# Antibody Fv variants against prostaglandin E synthase 3

The target, prostaglandin E synthase 3: MQPASAKWYDRRDYVFIEFCVEDSKDVNVNFEKLTFSCLRGSDNFKHLNEIDLFHCIDSNDCKHKRTDRSIFCCLRKGESGQSWPRLTKERAKLNWLSVDFNNWKDWEDDSDEDMSNFDHFSEDSQNSDDEKMPDLE

The starting Fv, numbered sequentially along its heavy (H:) and light (L:) chains: VH: QVQLVQSGAEVKKPGSSVKVSCKASGYSILYHITEWVRQAPGQGLEWMGIILLLVDATDYNQRFKGRVTITADESTSTAYMELSSLRSEDTAVYYCARNSSSLGNADPLWGQGTLVTVSS VL: DIVMTQTPLSLSVTPGQPASISCRSSQSLVNSKGNTLLHWYLQKPGQSPQLLIYEASNRFSGVPDRFSGSGSGTDFTLKISRVEAEDVGVYYCMQLLETQATFGQGTKLEIK

Predicted starting complex, target first:
């Protein structure tokens, strides 16, 4: 098993992570620990990411959504208004993790646009692609 | 007021290095993306790389892999681009820019450009 | 790399007449949020590039309404309804779907 490539950015109230796996299957996200696992659609290669987050999140108010290109995660910050200088508690350089520069904004941004695409999927560990909403955006 | 001011023109020998500075005034370089773009004489624009100092993140055009290093210093509000192992093909105007990829929080801003001439 | 191809590479226009510049990308520039990540820049002689159109069709602040952008997916067009002398320069499309941005070759606009 290897970690999937991931990109992240933060907002005032949320942290967003995109796991870059095409045609993923068997997606499982555990917000209590932040773990991500799935099967890559092209060859059923198994991905596992374990992320020890920089700050606390409210695991009961986190969501994820699968698309054909990626799995998007939205993490509710435990303390609003704190900028995260990195995604992870450890300062270690992770070759699978990068900053999502295209989504970077300053502190006083409005996260509601990014959240509107999450209203339609289950947060159970056994999430299915046939849940009601097909797209993140 | 809000501006990017770059260091002056340089003439370099092949095989040497150049470091161009880009000083930001009127905003915090810590919280904004800074990008570097170059333009060879009579040619189009070529993206070189990006830095976001807040999260200590950089990324580079793979064509320059191993030759370009982008850094920034919050205390002086200055970004730097260093290009090593210079060739004559590296003769160009080098621009720094803020926020060429953001969707709305700050207007894009470009430095005046720095001519680097590489000649034997 | 995403390859951006502009046509024409040079354009000579009588003042007051329209101009049209095409840009084609080697792959779709629509991101997962549905945004089209294509910008148009103008570089006037001796100046740094300046943003004209962002996300394919939105005029940047202060840009005259004679400039308009259209298209999605892989095919994009910049139009100037009536060319003025101040519009001379080189026009570039740029994709930012990937962190490594790429530019078209540029279209030089001149006045006849």
């Amino acid at each position: 098993m290897q970690p999937a490539s991931a990109k992240w950015y933060d907002r005032r109230d949320y942290v967003f992570i995109e796991f870059c796996v095409e045609d993923s299957k068997d997606v499982n996200v555990n917000f209590e620990k932040l773990t991500f696992s799935c099967l890559r659609g092209s060859d059923n290669f198994k991905h596992l990411n374990e992320i020890d987050l920089f700050h606390c999140i409210d695991s009961n108010d986190c969501k994820h959504k699968r698309t054909d290109r990626s799995i998007f995660c939205c993490l509710r910050k435990g303390e609003s208004g704190q900028s995260w200088p990195r995604l992870t508690k450890e300062r270690a350089k992770l070759n699978w993790l990068s900053v999502d520069f295209n989504n970077w904004k300053d502190w006083e941004d409005d996260s509601d646009e990014d959240m509107s695409n999450f209203d339609h999927f289950s947060e159970d560990s056994q999430n299915s692609d046939d849940e009601k909403m097909p797209d993140l955006e | 007021q809000v501006q990017l001011v770059q260091s002056g023109a340089e003439v370099k020998k092949p095989g040497s290095s150049v470091k161009v500075s880009c000083k930001a005034s009127g905003y915090s370089i810590l919280y904004h993306i800074t990008e570097w773009v170059r333009q060879a004489p009579g040619q189009g624009l070529e993206w070189m790389g990006i830095i976001l100092l807040l999260v200590d993140a950089t990324d580079y055009n793979q064509r320059f892999k191993g030759r370009v290093t982008i850094t920034a210093d919050e205390s002086t509000s200055t970004a730097y681009m260093e290009l090593s192992s210079l060739r004559s093909e590296d003769t160009a105007v080098y621009y720094c820019a803020r926020n060429s990829s953001s969707l709305g929080n700050a207007d894009p801003l470009w430095g005046q450009g720095t001519l680097v001439t590489v000649s034997s | 790399d995403i390859v951006m191809t502009q046509t024409p590479l040079s354009l000579s226009v009588t003042p007051g007449q329209p101009a049209s510049i095409s840009c084609r990308s080697s792959q779709s520039l629509v991101n997962s949020k549905g945004n089209t990540l294509l910008h148009w820049y103008l570089q006037k002689p001796g100046q740094s590039p300046q943003l004209l159109i962002y996300e394919a069709s939105n005029r940047f602040s202060g840009v005259p309404d004679r400039f308009s952008g259209s298209g999605s997916g892989t095919d994009f067009t910049l139009k100037i309804s009536r060319v003025e002398a101040e519009d001379v320069g080189v026009y570039y499309c740029m994709q930012l779907l990937e962190t490594q941005a790429t530019f078209g070759q540029g279209t030089k606009l001149e006045i006849k």

Every structure and binding outcome here is a computer prediction, not a measurement.

## CDR-H1 and CDR-H2

Q: H:Ile33 rests against target Phe101, and H:Ala57 against target Val99 and Phe101. How would you rate the double substitution H:Ile33→Thr and H:Ala57→Val?

A: Very harmful, by prediction. The mutant has no reliable docked position, so its contacts cannot be read. Threonine may remove nonpolar surface from the phenyl ring and valine may crowd it, but the two effects cannot be separated.

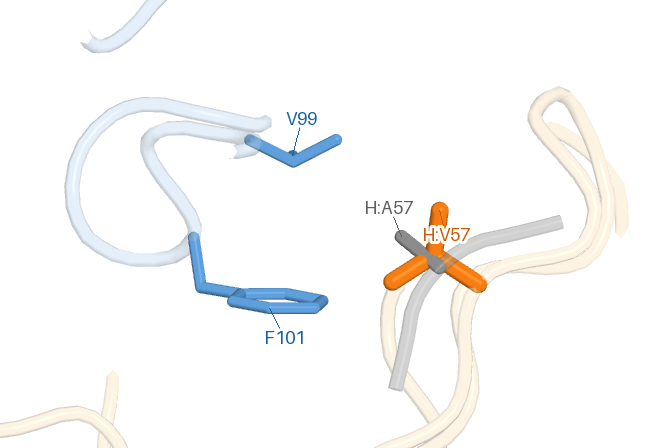
H:Ala57→Val beside target Val99 and Phe101, with the old side chain gray, the new one orange and target residues blue. Each close-up shows one of several predicted models, with close polar atoms joined by dashes; the text goes by what most predictions agree on, which may be fewer bonds.

Q: H:Val55 touches target Trp8, Pro85, Val99 and Trp104, while H:Ala57 meets target Val99 and Phe101. Do H:Val55→Gly and H:Ala57→Tyr together give a stronger binder than the parent sequence, or a weaker one?

A: A far weaker one is predicted, and its placement is uncertain. Glycine removes a side chain from a hydrophobic patch, and tyrosine puts a large ring where a methyl group sat. Either could be responsible.

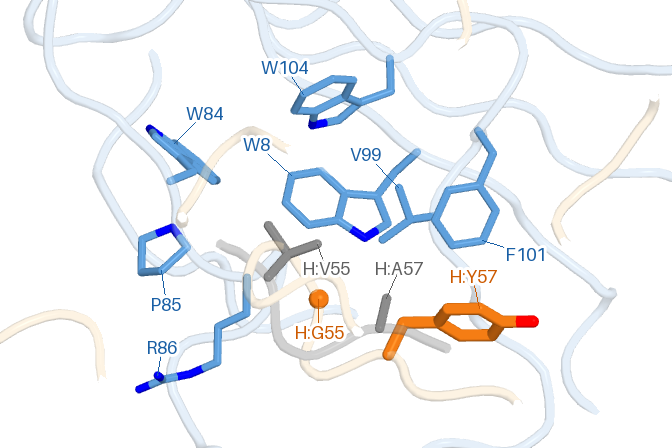
H:Val55→Gly and H:Ala57→Tyr among target Trp8, Pro85, Val99, Phe101 and Trp104.

Q: H:Ser28, in CDR-H1, makes no lasting contact with the target. True or false: the H:Ser28→Asn mutant binds less tightly than the parent sequence?

A: False; predicted binding is roughly equal. Asparagine does not engage the target either, and the parent sequence stays.

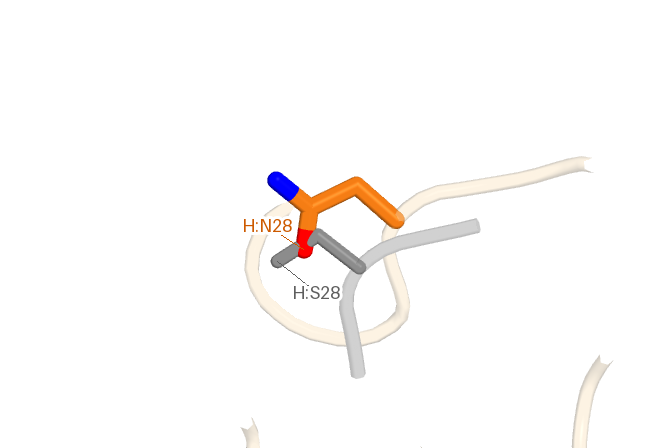
H:Ser28→Asn, with no target residue near enough to draw.

Q: H:Leu54, in CDR-H2, leans on target Trp104. Would H:Leu54→Val make the binder better?

A: Yes, the prediction improves, and this mutant becomes the parent sequence. Valine touches the same tryptophan, so the contacts alone do not explain the gain. Perhaps the shorter side chain fits more easily beside the indole ring.

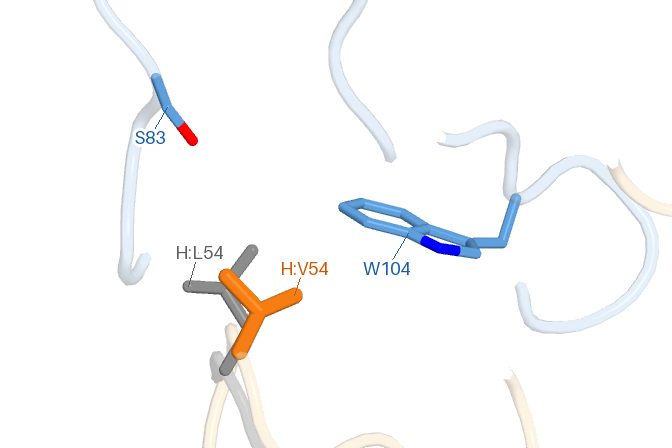
H:Leu54→Val near target Ser83 and Trp104.

Q: H:Ile50 lies against target Phe101. Is H:Ile50→Phe likely to hurt the interaction?

A: Yes, it is predicted to hurt badly, leaving no well-defined complex. Two aromatic rings can pair favorably, but there is probably too little room here for a larger, rigid side chain.

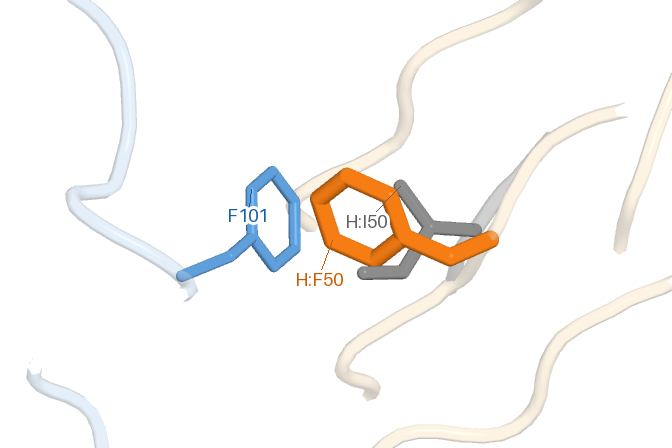
H:Ile50→Phe laid onto the parent's pose, beside target Phe101.

Q: With H:Val54 in place, H:Ser28 still has no steady partner on the target. How would you rate H:Ser28→Asn in this background?

A: Neutral, according to the model. Asparagine again forms no stable contact, and the substitution is not kept.

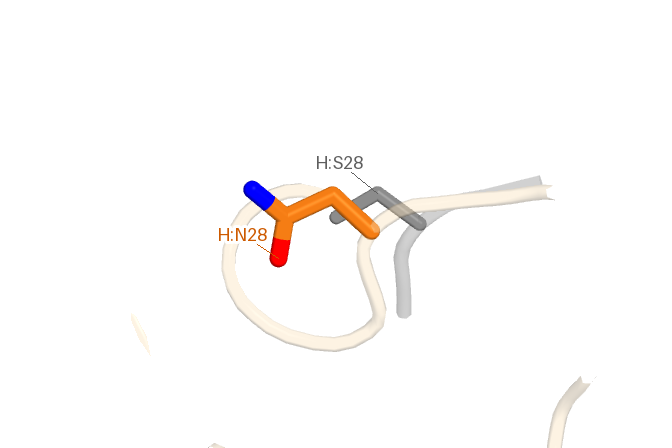
H:Ser28→Asn, with no target residue within drawing range.

## The light chain and the heavy-chain loops

Q: H:Val55 sits among target Trp8, Pro85, Val99 and Trp104, and L:Lys33 in CDR-L1 now only grazes target Leu136 and Glu137. Is the mutant with H:Val55→Ala and L:Lys33→Asp a stronger binder or a weaker one?

A: A weaker one in the prediction, and it sits differently on the target. H:Ala55 retains only target Trp104, while L:Asp33 brushes target Asn103 and Phe121. Lost hydrophobic packing is a plausible cause, though the charge reversal near an acidic stretch of the target may contribute.

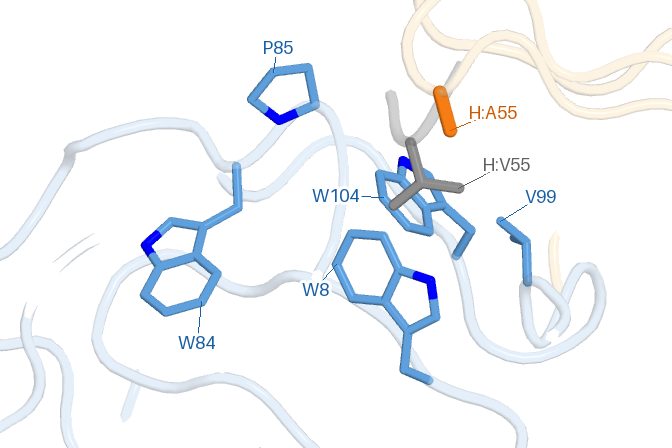
H:Val55→Ala with target Trp8, Trp84, Pro85, Val99 and Trp104.

Q: L:Leu96, in CDR-L3, makes a backbone hydrogen bond to target Asn102. True or false: L:Leu96→Val loosens binding?

A: False; computed binding is about the same, and the parent sequence stands. Valine keeps the hydrogen bond, as is reasonable for a bond made by the main chain.

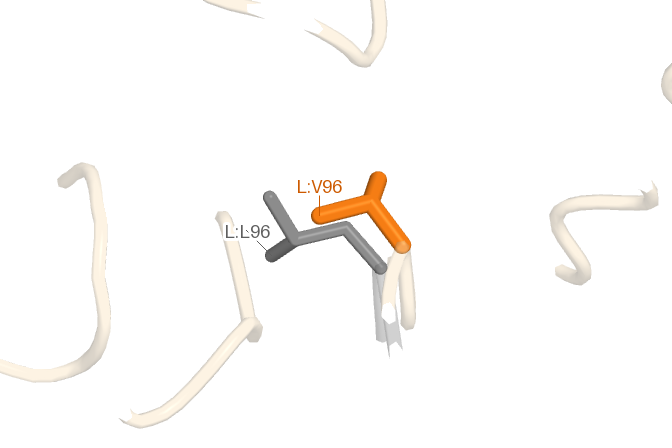
L:Leu96→Val, with no target residue close enough to show.

Q: H:Ser102, in CDR-H3, just reaches target Phe101, and H:Val55 covers the patch around target Trp8. Would H:Val55→Ala with H:Ser102→Gly improve the binder?

A: Probably not; modelled binding is worse. H:Ala55 again holds only target Trp104, and H:Gly102 has no steady contact. New packing appears elsewhere, H:Asp59 against target Phe101 and L:Leu96 against target Asn102, but apparently does not compensate. Suspicion falls on the recurring alanine, although it is not tested alone.

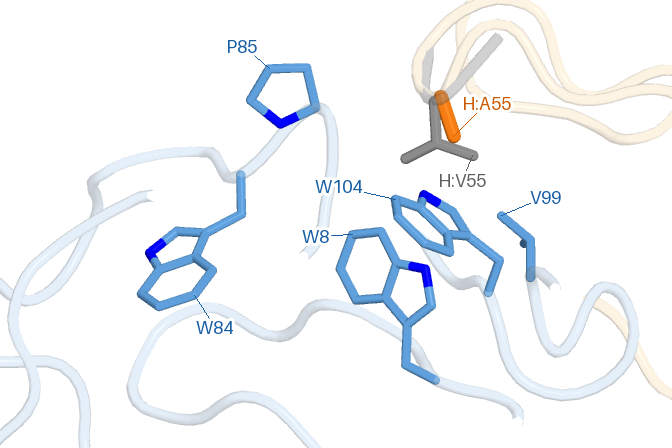
H:Val55→Ala facing target Trp8, Trp84, Pro85, Val99 and Trp104.

## Along CDR-H1

Q: H:Tyr31 contacts target Glu108, and H:Leu52 in CDR-H2 touches both target Phe101 and Trp104. Are H:Tyr31→Ser and H:Leu52→Asn together likely to hurt the interaction?

A: Yes, a large loss is predicted, with no dependable binding geometry. A polar amide is probably a poor replacement for leucine against two aromatic rings, and losing the tyrosine may add to the cost.

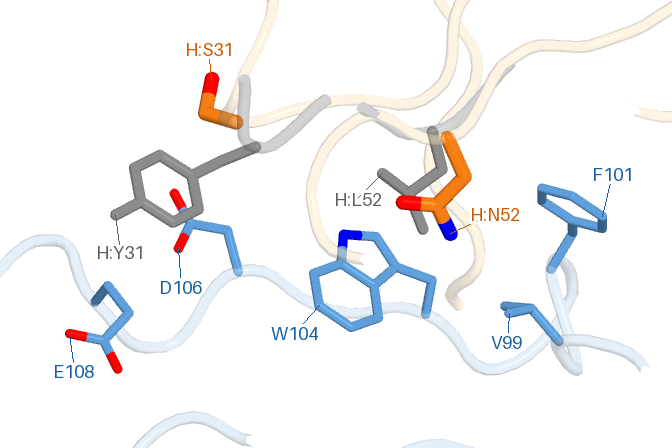
H:Tyr31→Ser and H:Leu52→Asn laid onto the parent's pose, near target Phe101, Trp104 and Glu108.

Q: H:Dummy-free contact is slight at H:His32, which only skims target Asp106. How would you rate H:His32→Tyr?

A: Most likely neutral, the model suggests. Tyrosine both packs against target Asp106 and hydrogen-bonds to it, but that bond may merely replace one to water. The substitution is not carried forward.

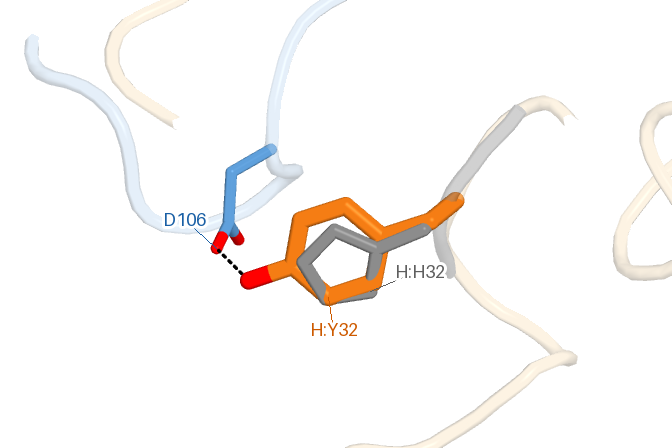
H:His32→Tyr beside target Asp106, with the parent laid onto the mutant's pose.

Q: H:Leu30 has no persistent contact with the target. Does H:Leu30→Lys give a stronger binder or a weaker one?

A: A stronger one is predicted, and it becomes the parent sequence, with H:Val54 retained. Lysine makes no steady contact either, so the contacts offer no explanation. Long-range attraction to the acidic target is one possibility.

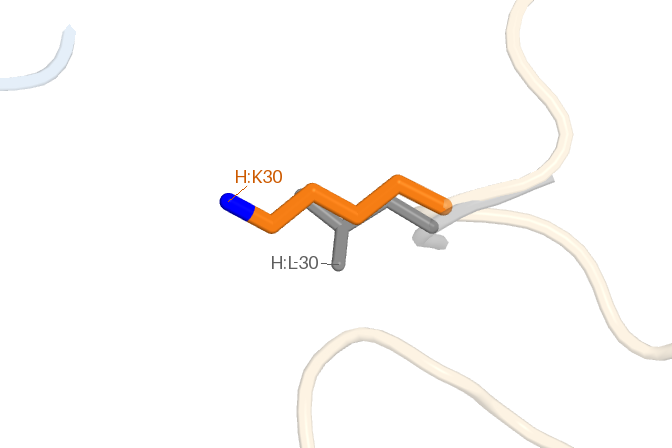
H:Leu30→Lys, with no target residue near enough to appear.

## Around target Phe101 and Trp104

Q: H:Val54 touches target Trp104, which H:Val55 also contacts along with target Trp8, Pro85 and Val99. True or false: the mutant with H:Val54→Leu and H:Val55→Ala binds less tightly than the parent sequence?

A: True; it is predicted to bind far less tightly. Both new side chains touch only target Trp104. The loss probably combines undoing the earlier gain at H:54 with leaving the patch at H:55 underfilled.

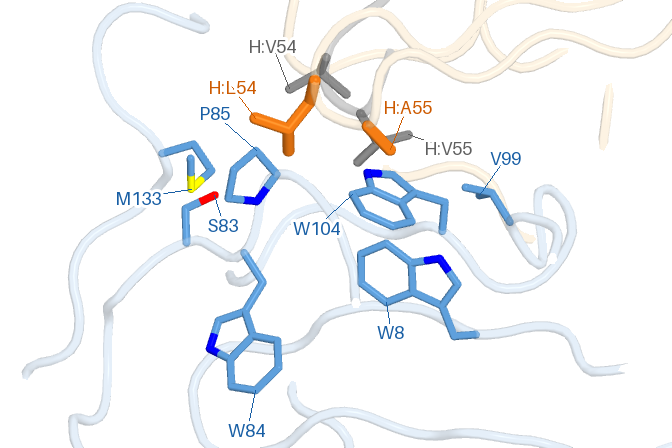
H:Val54→Leu and H:Val55→Ala near target Trp8, Pro85, Val99 and Trp104.

Q: H:Ile33 and L:Thr99 both press against target Phe101. Would H:Ile33→Glu with L:Thr99→Pro make the binder better?

A: Probably not; the prediction is much worse, and no convincing complex forms. Burying a carboxylate beside a phenyl ring should be costly, and proline could distort CDR-L3. Neither can be blamed individually.

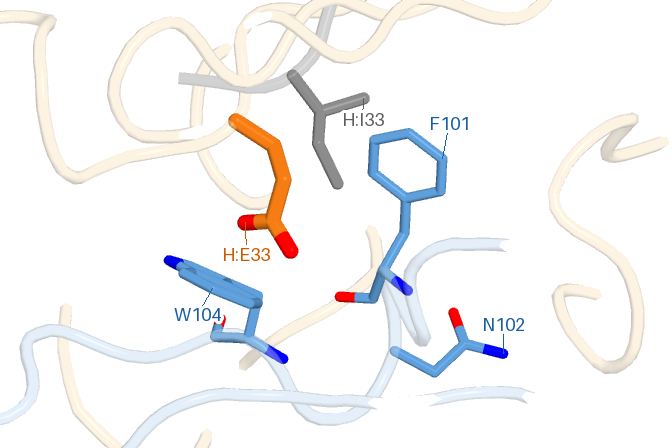
H:Ile33→Glu with target Phe101, Asn102 and Trp104.

Q: H:Leu52 bridges target Phe101 and Trp104. Is H:Leu52→Asn on its own likely to hurt?

A: Yes, predicted binding falls sharply, and the model cannot place the Fv with confidence. This substitution is thus damaging even with H:Tyr31 intact, which suggests that the two target rings need a nonpolar partner here.

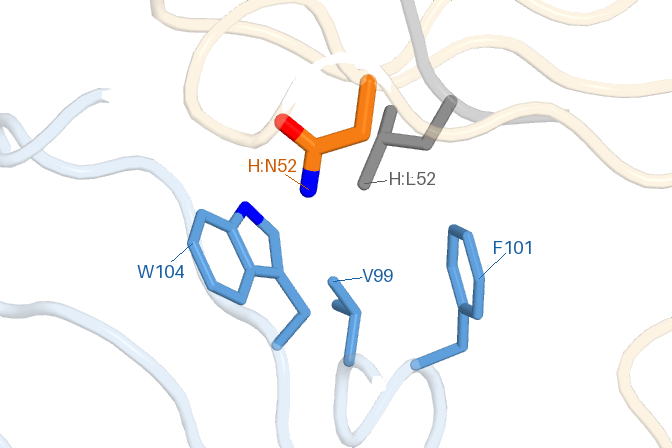
H:Leu52→Asn beside target Val99, Phe101 and Trp104.

Q: H:Ala57 tucks against target Val99 and Phe101. How would you rate H:Ala57→Met?

A: Strongly harmful in the model, with no trustworthy pose. Methionine is nonpolar too, so size is the likely problem. That reading also fits the earlier double mutants with valine or tyrosine here.

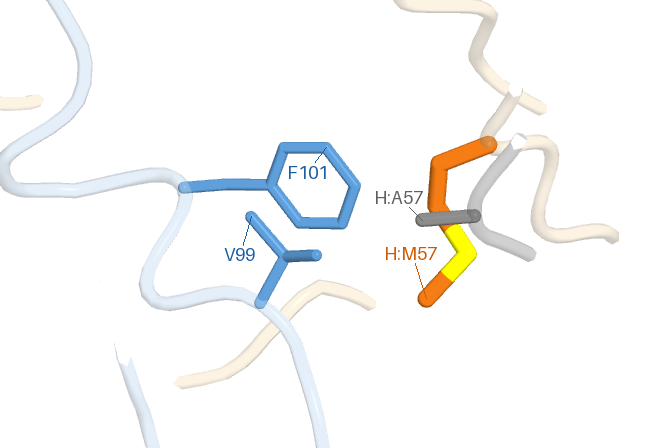
H:Ala57→Met next to target Val99 and Phe101.

Q: H:Ser28 has no steady target contact, while H:Val55 meets target Trp8, Pro85, Val99 and Trp104. Do H:Ser28→Asn and H:Val55→Leu give a stronger binder or a weaker one?

A: A stronger one, by prediction, and both substitutions are kept. The Fv shifts: H:Leu55 holds target Trp8, Pro85 and Val99 but leaves Trp104, and H:Asn105 gains packing against target Asp106. Since H:Ser28→Asn looks neutral in earlier backgrounds, leucine is the likelier contributor, perhaps by filling the patch more fully, but no mutant isolates it.

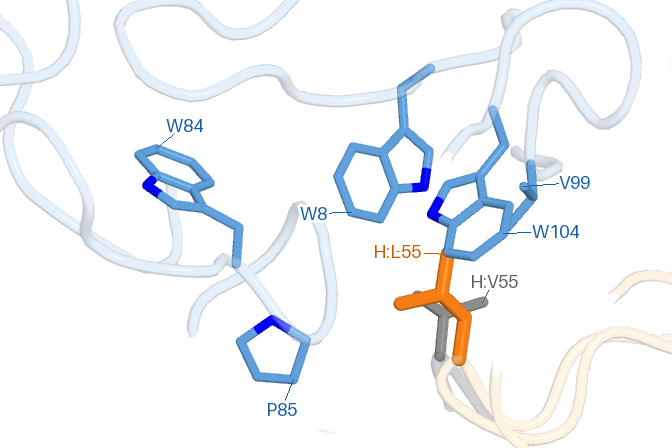
H:Val55→Leu among target Trp8, Trp84, Pro85, Val99 and Trp104.

## The whole interface

The best design carries H:Ser28→Asn, H:Leu30→Lys, H:Leu54→Val and H:Val55→Leu. Its predicted binding is far better than that of the starting Fv, and its interface is modelled with confidence.

Its sequence: VH: QVQLVQSGAEVKKPGSSVKVSCKASGYNIKYHITEWVRQAPGQGLEWMGIILLVLDATDYNQRFKGRVTITADESTSTAYMELSSLRSEDTAVYYCARNSSSLGNADPLWGQGTLVTVSS VL: DIVMTQTPLSLSVTPGQPASISCRSSQSLVNSKGNTLLHWYLQKPGQSPQLLIYEASNRFSGVPDRFSGSGSGTDFTLKISRVEAEDVGVYYCMQLLETQATFGQGTKLEIK

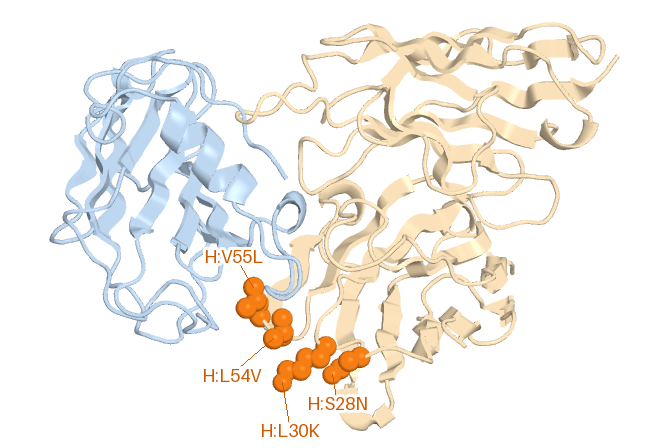
The final complex, with the target pale blue, the binder pale orange and side chains that differ from the start as orange spheres.

The predictions favor a closely fitted, nonpolar surface around target Phe101 and Trp104. H:Ile33, H:Ile50 and H:Leu52 supply aliphatic side chains, a small H:Ala57 fits against target Val99 and Phe101, and L:Thr99 also meets the phenyl ring. Valine is preferred to leucine at H:54. At H:55, the favored designs have a hydrophobic side chain large enough to reach target Trp8, Pro85 and Val99, with leucine in the best.

Polar contacts surround this core, although their individual worth is untested. H:Asn105 hydrogen-bonds to the backbone of target Asp106, the backbone of L:Leu96 bonds to target Asn102, and those of L:Ser28 and L:Val30 bond to target Arg69. L:Lys33 pairs with target Asp114 and bonds to target Asn103, despite the nearby positive charge of target Arg11. Away from direct contact, lysine is favored over leucine at H:30.

The predictions argue against extra bulk at H:50 or H:57 and against a polar residue at H:52. On the weaker evidence of double mutants, they also disfavor a polar or charged residue at H:33 and a smaller side chain at H:55.